# Side-chain changes in a nanobody against a molybdopterin synthase subunit

The target is the molybdopterin synthase sulfur carrier subunit from Actinomycetaceae.

Target sequence: MTRAHVTYFAGAAEAAGTRTETVDVPQSIDAAELRACLAVGKSVHFADLVGVCALIIDGQTISEAERCQLGDNVQIEVLPPFAGG

Starting nanobody, numbered sequentially along the chain: QVQLVESGGGVVQPGRSLRLSCAASGSISRIIAMGWYRQAPGKQRELVASILVGSELTNYADSVKGRFTISRDNSKNTMYLQMNSLKPEDTAVYYCYAGSRKRQDDEHLGYRRYWGQGTQVTVSS

The two are predicted to dock like this:
Amino acid sequence: MTRAHVTYFAGAAEAAGTRTETVDVPQSIDAAELRACLAVGKSVHFADLVGVCALIIDGQTISEAERCQLGDNVQIEVLPPFAGG
Amino acid sequence: QVQLVESGGGVVQPGRSLRLSCAASGSISRIIAMGWYRQAPGKQRELVASILVGSELTNYADSVKGRFTISRDNSKNTMYLQMNSLKPEDTAVYYCYAGSRKRQDDEHLGYRRYWGQGTQVTVSS
């Protein structure tokens, strides 16, 4: 399991009900699975929003088509979609 | 699209058990998560249990740990919630959900949930 330190920005923080949290996630994961993990225990509105947020892991965007192998601890940033974004 | 059909709800006395079922059909190959939420009158829908399909990682609300067990039968695309030692506080409409991969555009592999219509569980003497 990976310990993910998650930071939510703008409308994602409002929908999540927090700006930061720690979540344990599988070490082998794709972007859809990560969104599913973040949505556990959150509102229906958050679950819809996180489905389209940008995900940044340790300062890099992940390839949405590939599985990641995560270290023991990662920093995840969750940004809602913007025009121009 | 994914369709979900819940069954197994009912009226039972405290201390008894029920087993809920959720059968998935349609575009099921993209399902990556399934679970149960419940909603009591005047309250918001809250997590009961979830399971990730690939890793089989489970998550439970604190109020049901040790009493409820989520499981899946891969051969039938059916998820179950075994509810033991039921309490009046467990009275609610129970909704199953399935979360699936959804491509948003060429660069984003999104996530979308589908919901069942709910099944009533009532625990009273």

Every structure here is modeled, and every verdict on binding is a prediction from those models, not a measurement.

## Ile32Leu and Tyr111Phe

The first mutant combines Ile32Leu in CDR1 with Tyr111Phe in CDR3 and is strongly disfavored by the calculation. In the starting design, which remains the incumbent, Ile32 rests against target Ala32 and Glu33. Tyr111 lies on target Arg35 and Ala36, with a main-chain hydrogen bond to Gly51. The mutant cannot be placed reliably on the target, and neither change can be blamed alone.

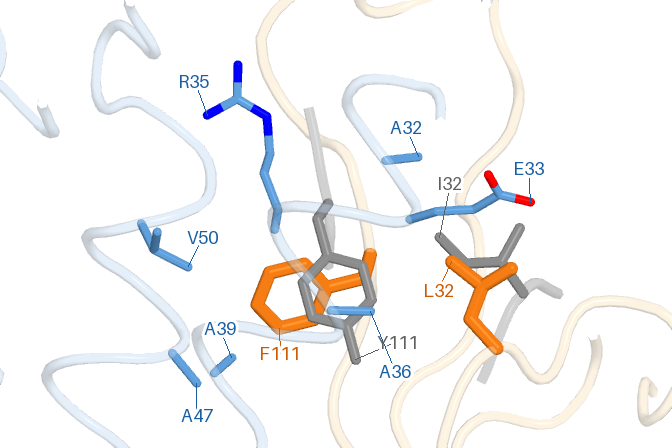
Ile32Leu and Tyr111Phe near target Ala32, Glu33, Arg35 and Ala36, with old side chains gray, new ones orange and target residues blue. Only one of the repeated predictions is pictured each time, with dashes for its possible hydrogen bonds; the text counts only contacts that most of the models share.

## Tyr111His

On its own, Tyr111His is predicted to weaken binding. The smaller, more polar ring keeps target Arg35 but loses Ala36 and the hydrogen bond to Gly51. The nanobody also shifts: its framework Tyr37 gives up a hydrogen bond to the target's Lys42 backbone and settles against Val44. The new contacts apparently do not repay the losses.

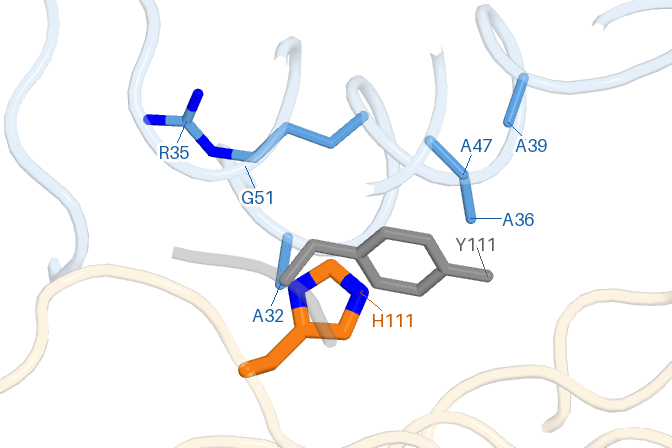
Tyr111His beside target Arg35, Ala36 and Gly51.

## Leu109Pro and Tyr111Phe

Leu109Pro and Tyr111Phe, both in CDR3, are together predicted to be very damaging. Leu109 touches target Ala32 and Glu64 and hydrogen-bonds through its backbone to Arg35 and Glu64, whereas proline keeps only a contact with Glu64. Phe111 still covers target Arg35 and Ala36 but loses the bond to Gly51. Proline is rigid and has no backbone NH, so it may distort the loop, though its effect is not isolated.

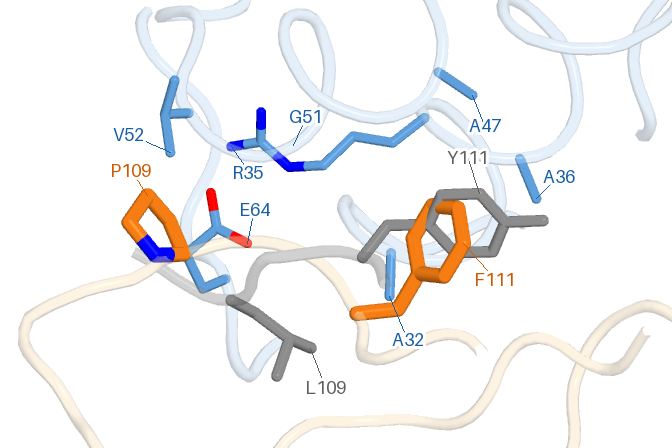
Leu109Pro and Tyr111Phe near target Arg35, Ala36, Gly51 and Glu64.

## Arg101His and Leu109Ile

Another CDR3 pair, Arg101His and Leu109Ile, underperforms badly in silico. The incumbent's Arg101 forms salt bridges with target Asp30 and Glu33, despite the like charge of target Arg67 nearby. Histidine is shorter and mostly neutral, making it a doubtful partner for these acids. The mutant has no dependable docking position, so the part played by Ile109 is unclear.

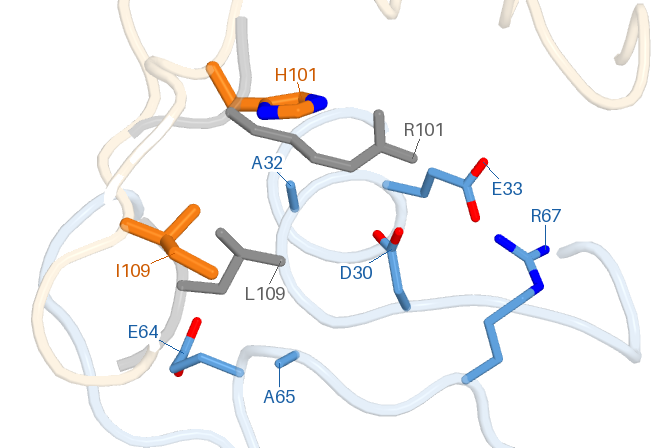
Arg101His and Leu109Ile near target Asp30, Glu33, Glu64 and Arg67.

## Arg101Ile

Arg101Ile by itself is predicted to weaken binding sharply, and again no trustworthy complex emerges. Isoleucine cannot form salt bridges with target Asp30 or Glu33. Although the change removes a positive charge from beside target Arg67, the attraction to the acids seems to matter more.

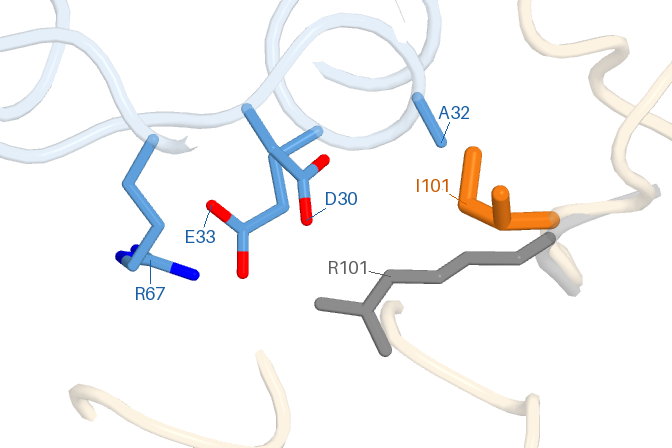
Arg101Ile, laid onto the incumbent's pose, near target Asp30, Glu33 and Arg67.

## Leu52Val

The calculation strongly disfavors Leu52Val in CDR2. Leucine nestles against target Pro26 and Cys37, while the valine mutant finds no convincing placement. Valine is also hydrophobic, but it is shorter and branches closer to the backbone, so it probably cannot fill the same space.

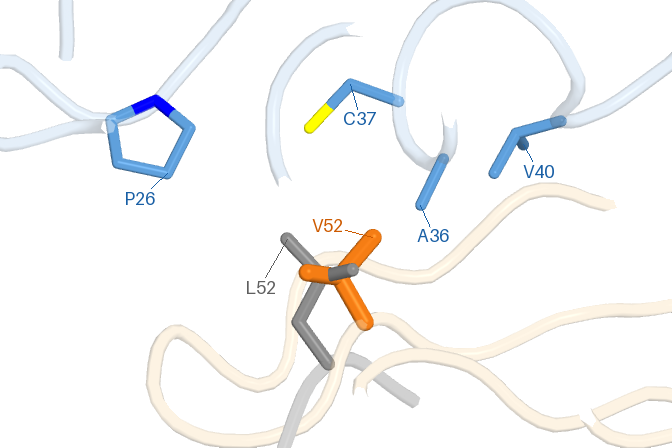
Leu52Val near target Pro26, Ala36, Cys37 and Val40.

## Leu109Asn and Tyr111Met

Combining Leu109Asn with Tyr111Met is predicted to be very harmful. One change puts a polar amide where leucine meets target Ala32 and Glu64, and the other replaces the ring over target Arg35 and Ala36 with a flexible chain. The modeled complex is too uncertain to show which matters more.

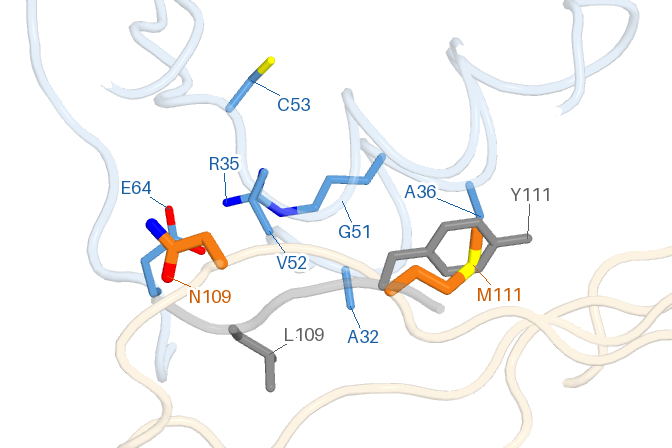
Leu109Asn and Tyr111Met, laid onto the incumbent's pose, near target Ala32, Arg35, Ala36 and Glu64.

## Tyr111Ile

Tyr111Ile is predicted to strengthen binding, and this mutant becomes the incumbent. Isoleucine loses the hydrogen bond to target Gly51 but keeps Arg35 and Ala36 and adds Ala32. The nanobody shifts, trading the bond between its Tyr37 and target Lys42 for other framework contacts: Tyr37 meets target Val44, Gln44 meets target Ser43, and Arg45 forms a main-chain hydrogen bond with target Val44.

Histidine also moved the nanobody, so movement alone is no explanation. The gain may come from this particular seating, including the new main-chain bond.

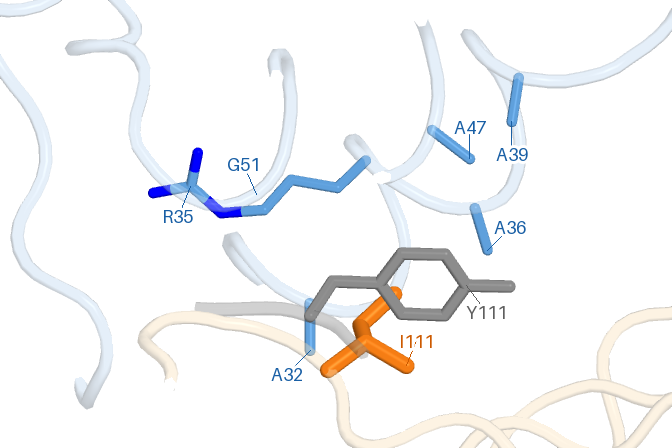
Tyr111Ile beside target Ala32, Arg35, Ala36 and Gly51.

## Gly54Ser and Arg112Ile

On the Ile111 background, Gly54Ser in CDR2 and Arg112Ile in CDR3 are predicted to be tolerated, without benefit, and are not kept. Ser54 adds a hydrogen bond to target Glu33, while position 112 has no lasting contact in either form. Meanwhile, the nanobody's Arg101 loses its salt bridge to that same glutamate, and Ile111 leaves target Arg35 and Ala36. Gains and losses may simply cancel.

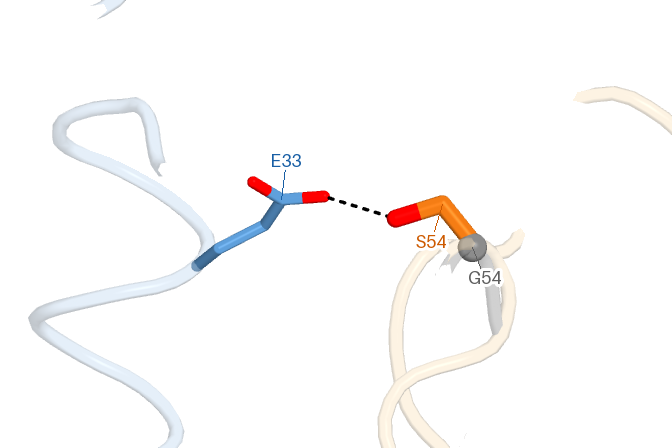
Gly54Ser beside target Glu33.

## Arg101Lys and Arg113Tyr

Arg101Lys with Arg113Tyr, both in CDR3, is heavily disfavored by the calculation. In the incumbent, Arg101 pairs with target Asp30 and Glu33, and Arg113 with target Asp48. Lysine keeps the charge but lacks arginine's broad hydrogen-bonding head, and tyrosine drops the charge altogether. Either could explain why the mutant has no reliable binding mode.

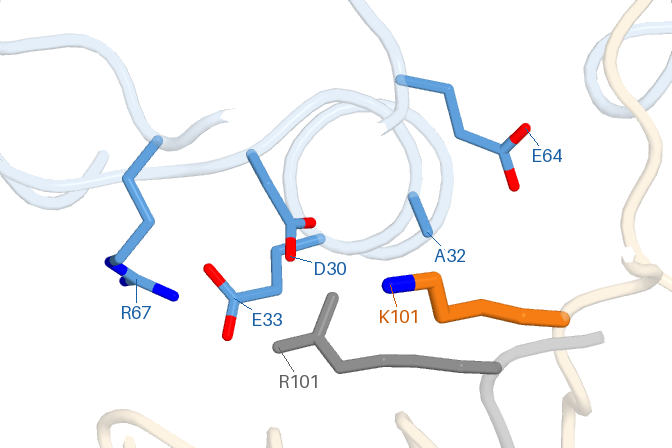
Arg101Lys near target Asp30, Glu33 and Arg67.

## Ser55Leu and Leu57Arg

The CDR2 changes Ser55Leu and Leu57Arg are predicted to do severe damage. Ser55 sits against target Pro26, and Leu57 against Met1, Val25 and Pro26. The mutant's position on the target is unresolved, but added bulk at 55 and a charge on this largely nonpolar patch are both plausible causes.

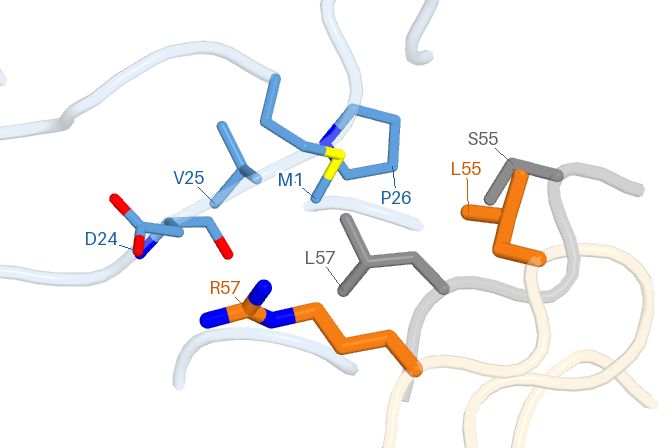
Ser55Leu and Leu57Arg near target Met1, Asp24, Val25 and Pro26.

## Ile31Leu and Leu57Ala

A mutant carrying Ile31Leu in CDR1 and Leu57Ala in CDR2 outperforms the incumbent in silico and replaces it. Position 31 makes no persistent contact before or after. Ala57 keeps target Met1 and Pro26 but gives up Val25, and the nanobody's Asn59 gains a hydrogen bond to the backbone of target Asp24, at a strand.

That bond may outweigh the lost packing, which includes Gln44 with target Ser43 and Ile111 with target Arg35. The credit cannot be divided between the changes, and both go forward with Ile111.

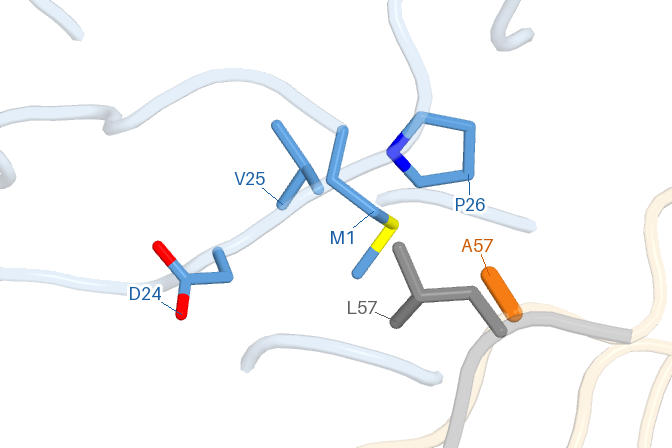
Leu57Ala near target Met1, Asp24, Val25 and Pro26.

## Asp105Trp and Leu109Lys

Asp105Trp and Leu109Lys in CDR3 are predicted to be harmless but no help, so the incumbent stays. Neither side chain at 105 engages the target consistently. By now Leu109 only grazes target Glu64, and lysine lies more fully against it without forming a salt bridge. Placing opposite charges close together does not guarantee a gain.

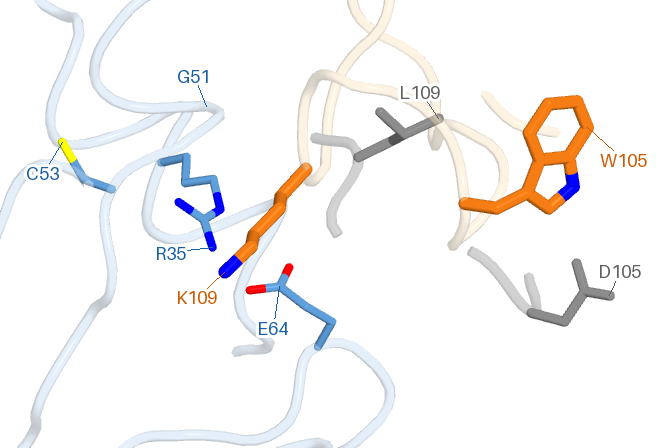
Asp105Trp and Leu109Lys near target Arg35, Gly51, Cys53 and Glu64.

## Glu107Tyr

The calculation is essentially indifferent to Glu107Tyr, which is set aside. Neither glutamate nor tyrosine holds a contact with the target from this CDR3 position, which probably explains why trading a charge for a ring matters so little.

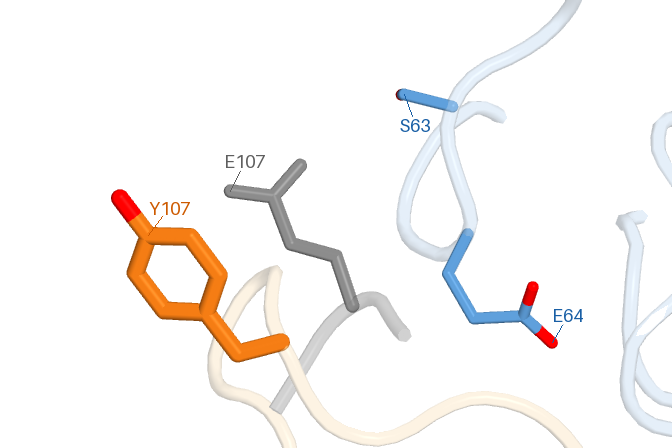
Glu107Tyr with target Ser63 and Glu64.

## Ala57Phe and Ile111Asn

Ala57Phe together with Ile111Asn is predicted to be advantageous, giving a new incumbent that also retains Leu31. Where alanine reaches only target Met1 and Pro26, phenylalanine spreads over Asp24 and Val25 as well. Asn111, by contrast, leaves target Ala32 and Ala36 and merely brushes Gly51.

Broader coverage by the aromatic ring is a plausible source of the gain, although the changes are not tested apart. Close packing at 111 appears dispensable in this setting.

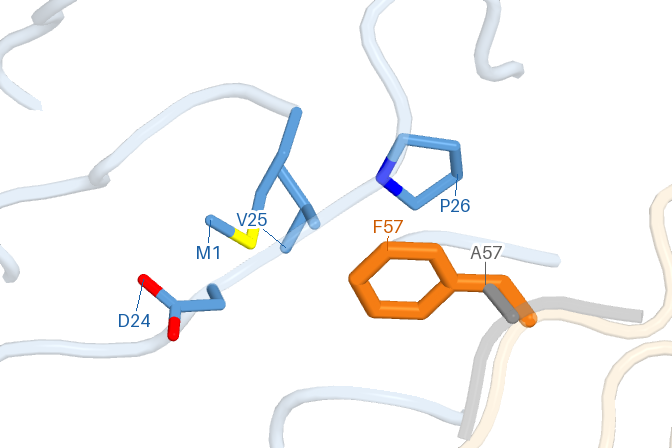
Ala57Phe over target Met1, Asp24, Val25 and Pro26.

## Leu52Val and Phe57Leu

Shrinking two CDR2 residues through Leu52Val and Phe57Leu is predicted to weaken binding greatly. Val52 loses target Pro26 and Cys37, keeping only Glu33. Leu57 touches target Pro26 and Glu33 but abandons Met1, Asp24 and Val25.

The nanobody's Ser55 gains a hydrogen bond to target Glu33, but the bonds from Arg45 to target Val44 and from Asn59 to target Asp24 disappear. The pattern suggests that CDR2 packing helps seat the whole interface.

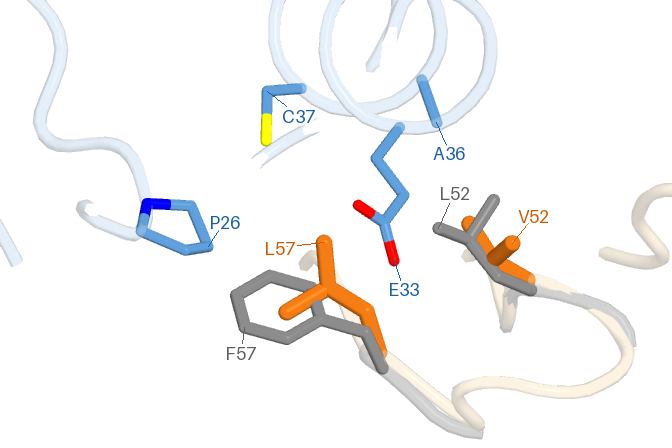
Leu52Val and Phe57Leu, with the old nanobody laid onto the new pose, near target Pro26, Glu33 and Cys37.

## Leu52Ile and Arg113Tyr

The mutant with Leu52Ile and Arg113Tyr underperforms by a wide margin in silico. Ile52 keeps target Glu33 and Cys37 but misses Pro26. Tyr113 leans on target Ala39 and Ala47, in place of arginine's salt bridge to Asp48 and hydrogen bond to the Ala47 backbone. The nanobody's Arg45 and Asn59 again lose their hydrogen bonds. Altered branching at 52 and lost charge at 113 may both contribute.

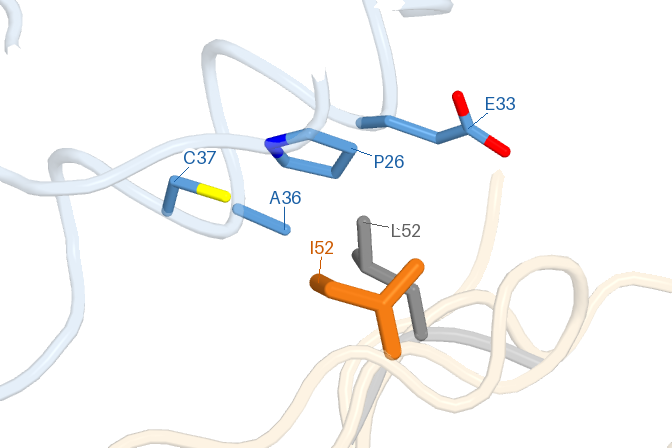
Leu52Ile near target Pro26, Glu33, Ala36 and Cys37.

## Phe57Ala and Arg113His

Phe57Ala paired with Arg113His is predicted to be harmful. Alanine withdraws from target Asp24 and Val25. Histidine offers target Asp48 a hydrogen bond instead of a salt bridge and loses the bond to Ala47. The nanobody's Asn111 picks up packing and a hydrogen bond with target Ala32, apparently too little to compensate.

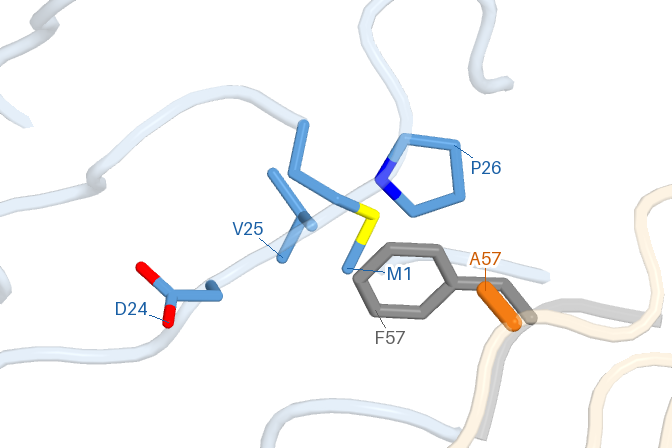
Phe57Ala near target Met1, Asp24, Val25 and Pro26.

## Ser55Phe

Ser55Phe in CDR2 is strongly disfavored by the calculation. Serine only skims target Pro26, whereas phenylalanine presses against Pro26 and Glu33. The nanobody even gains hydrogen bonds, from Gly110 to target Gly51 and from Asn111 to target Ala32. These contacts do not explain the result, though a bulky ring might crowd the site or shield the glutamate from water.

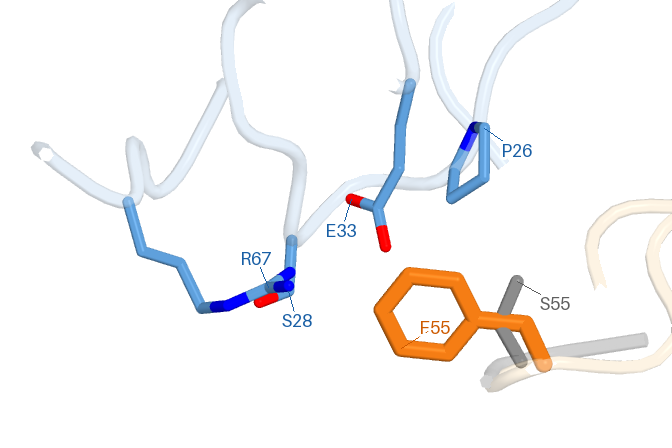
Ser55Phe near target Pro26, Ser28, Glu33 and Arg67.

## What this target wants from a binder

The best design overall carries Ile31Leu, Leu57Phe and Tyr111Asn relative to the start. It is predicted to bind far more strongly, and its interface is modeled with confidence.

Final nanobody: QVQLVESGGGVVQPGRSLRLSCAASGSISRLIAMGWYRQAPGKQRELVASILVGSEFTNYADSVKGRFTISRDNSKNTMYLQMNSLKPEDTAVYYCYAGSRKRQDDEHLGNRRYWGQGTQVTVSS

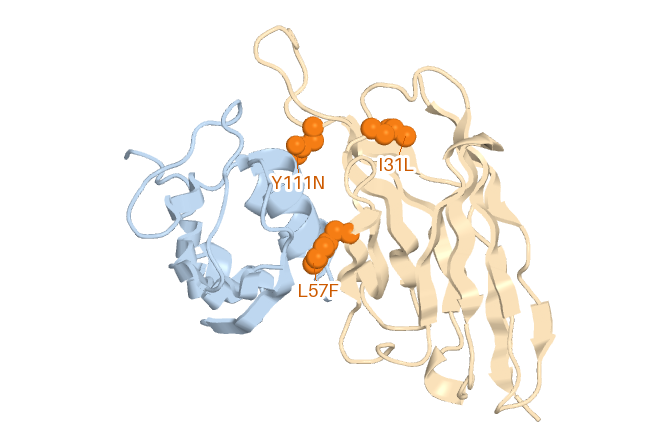
The final complex, with the target pale blue, the nanobody pale orange and side chains that differ from the start as orange spheres.

The predictions favor well-fitted hydrophobic side chains in CDR2: leucine at 52 against target Pro26, Glu33 and Cys37, and phenylalanine at 57 across target Met1 and Asp24 to Pro26. They also favor arginine at 101 for target Asp30 and at 113 for target Asp48, although 113 is only changed alongside other positions.

Around these, the nanobody's Ile32 rests on target Ala32, and Asn59 bonds to the target's Asp24 backbone. Framework residues Tyr37, Arg45, Leu47 and Trp115 hold the target stretch from Ala39 to Val44 through packing and main-chain hydrogen bonds. Position 111 depends on context, with isoleucine and asparagine each appearing in a favored mutant, while the changes tried at 54, 105, 107 and 112 bring no predicted gain.

The predictions argue against shortening or rebranching Leu52, replacing either of those arginines, and putting bulk at 55. They also warn against valuing a new contact without checking what the rest of the interface gives up.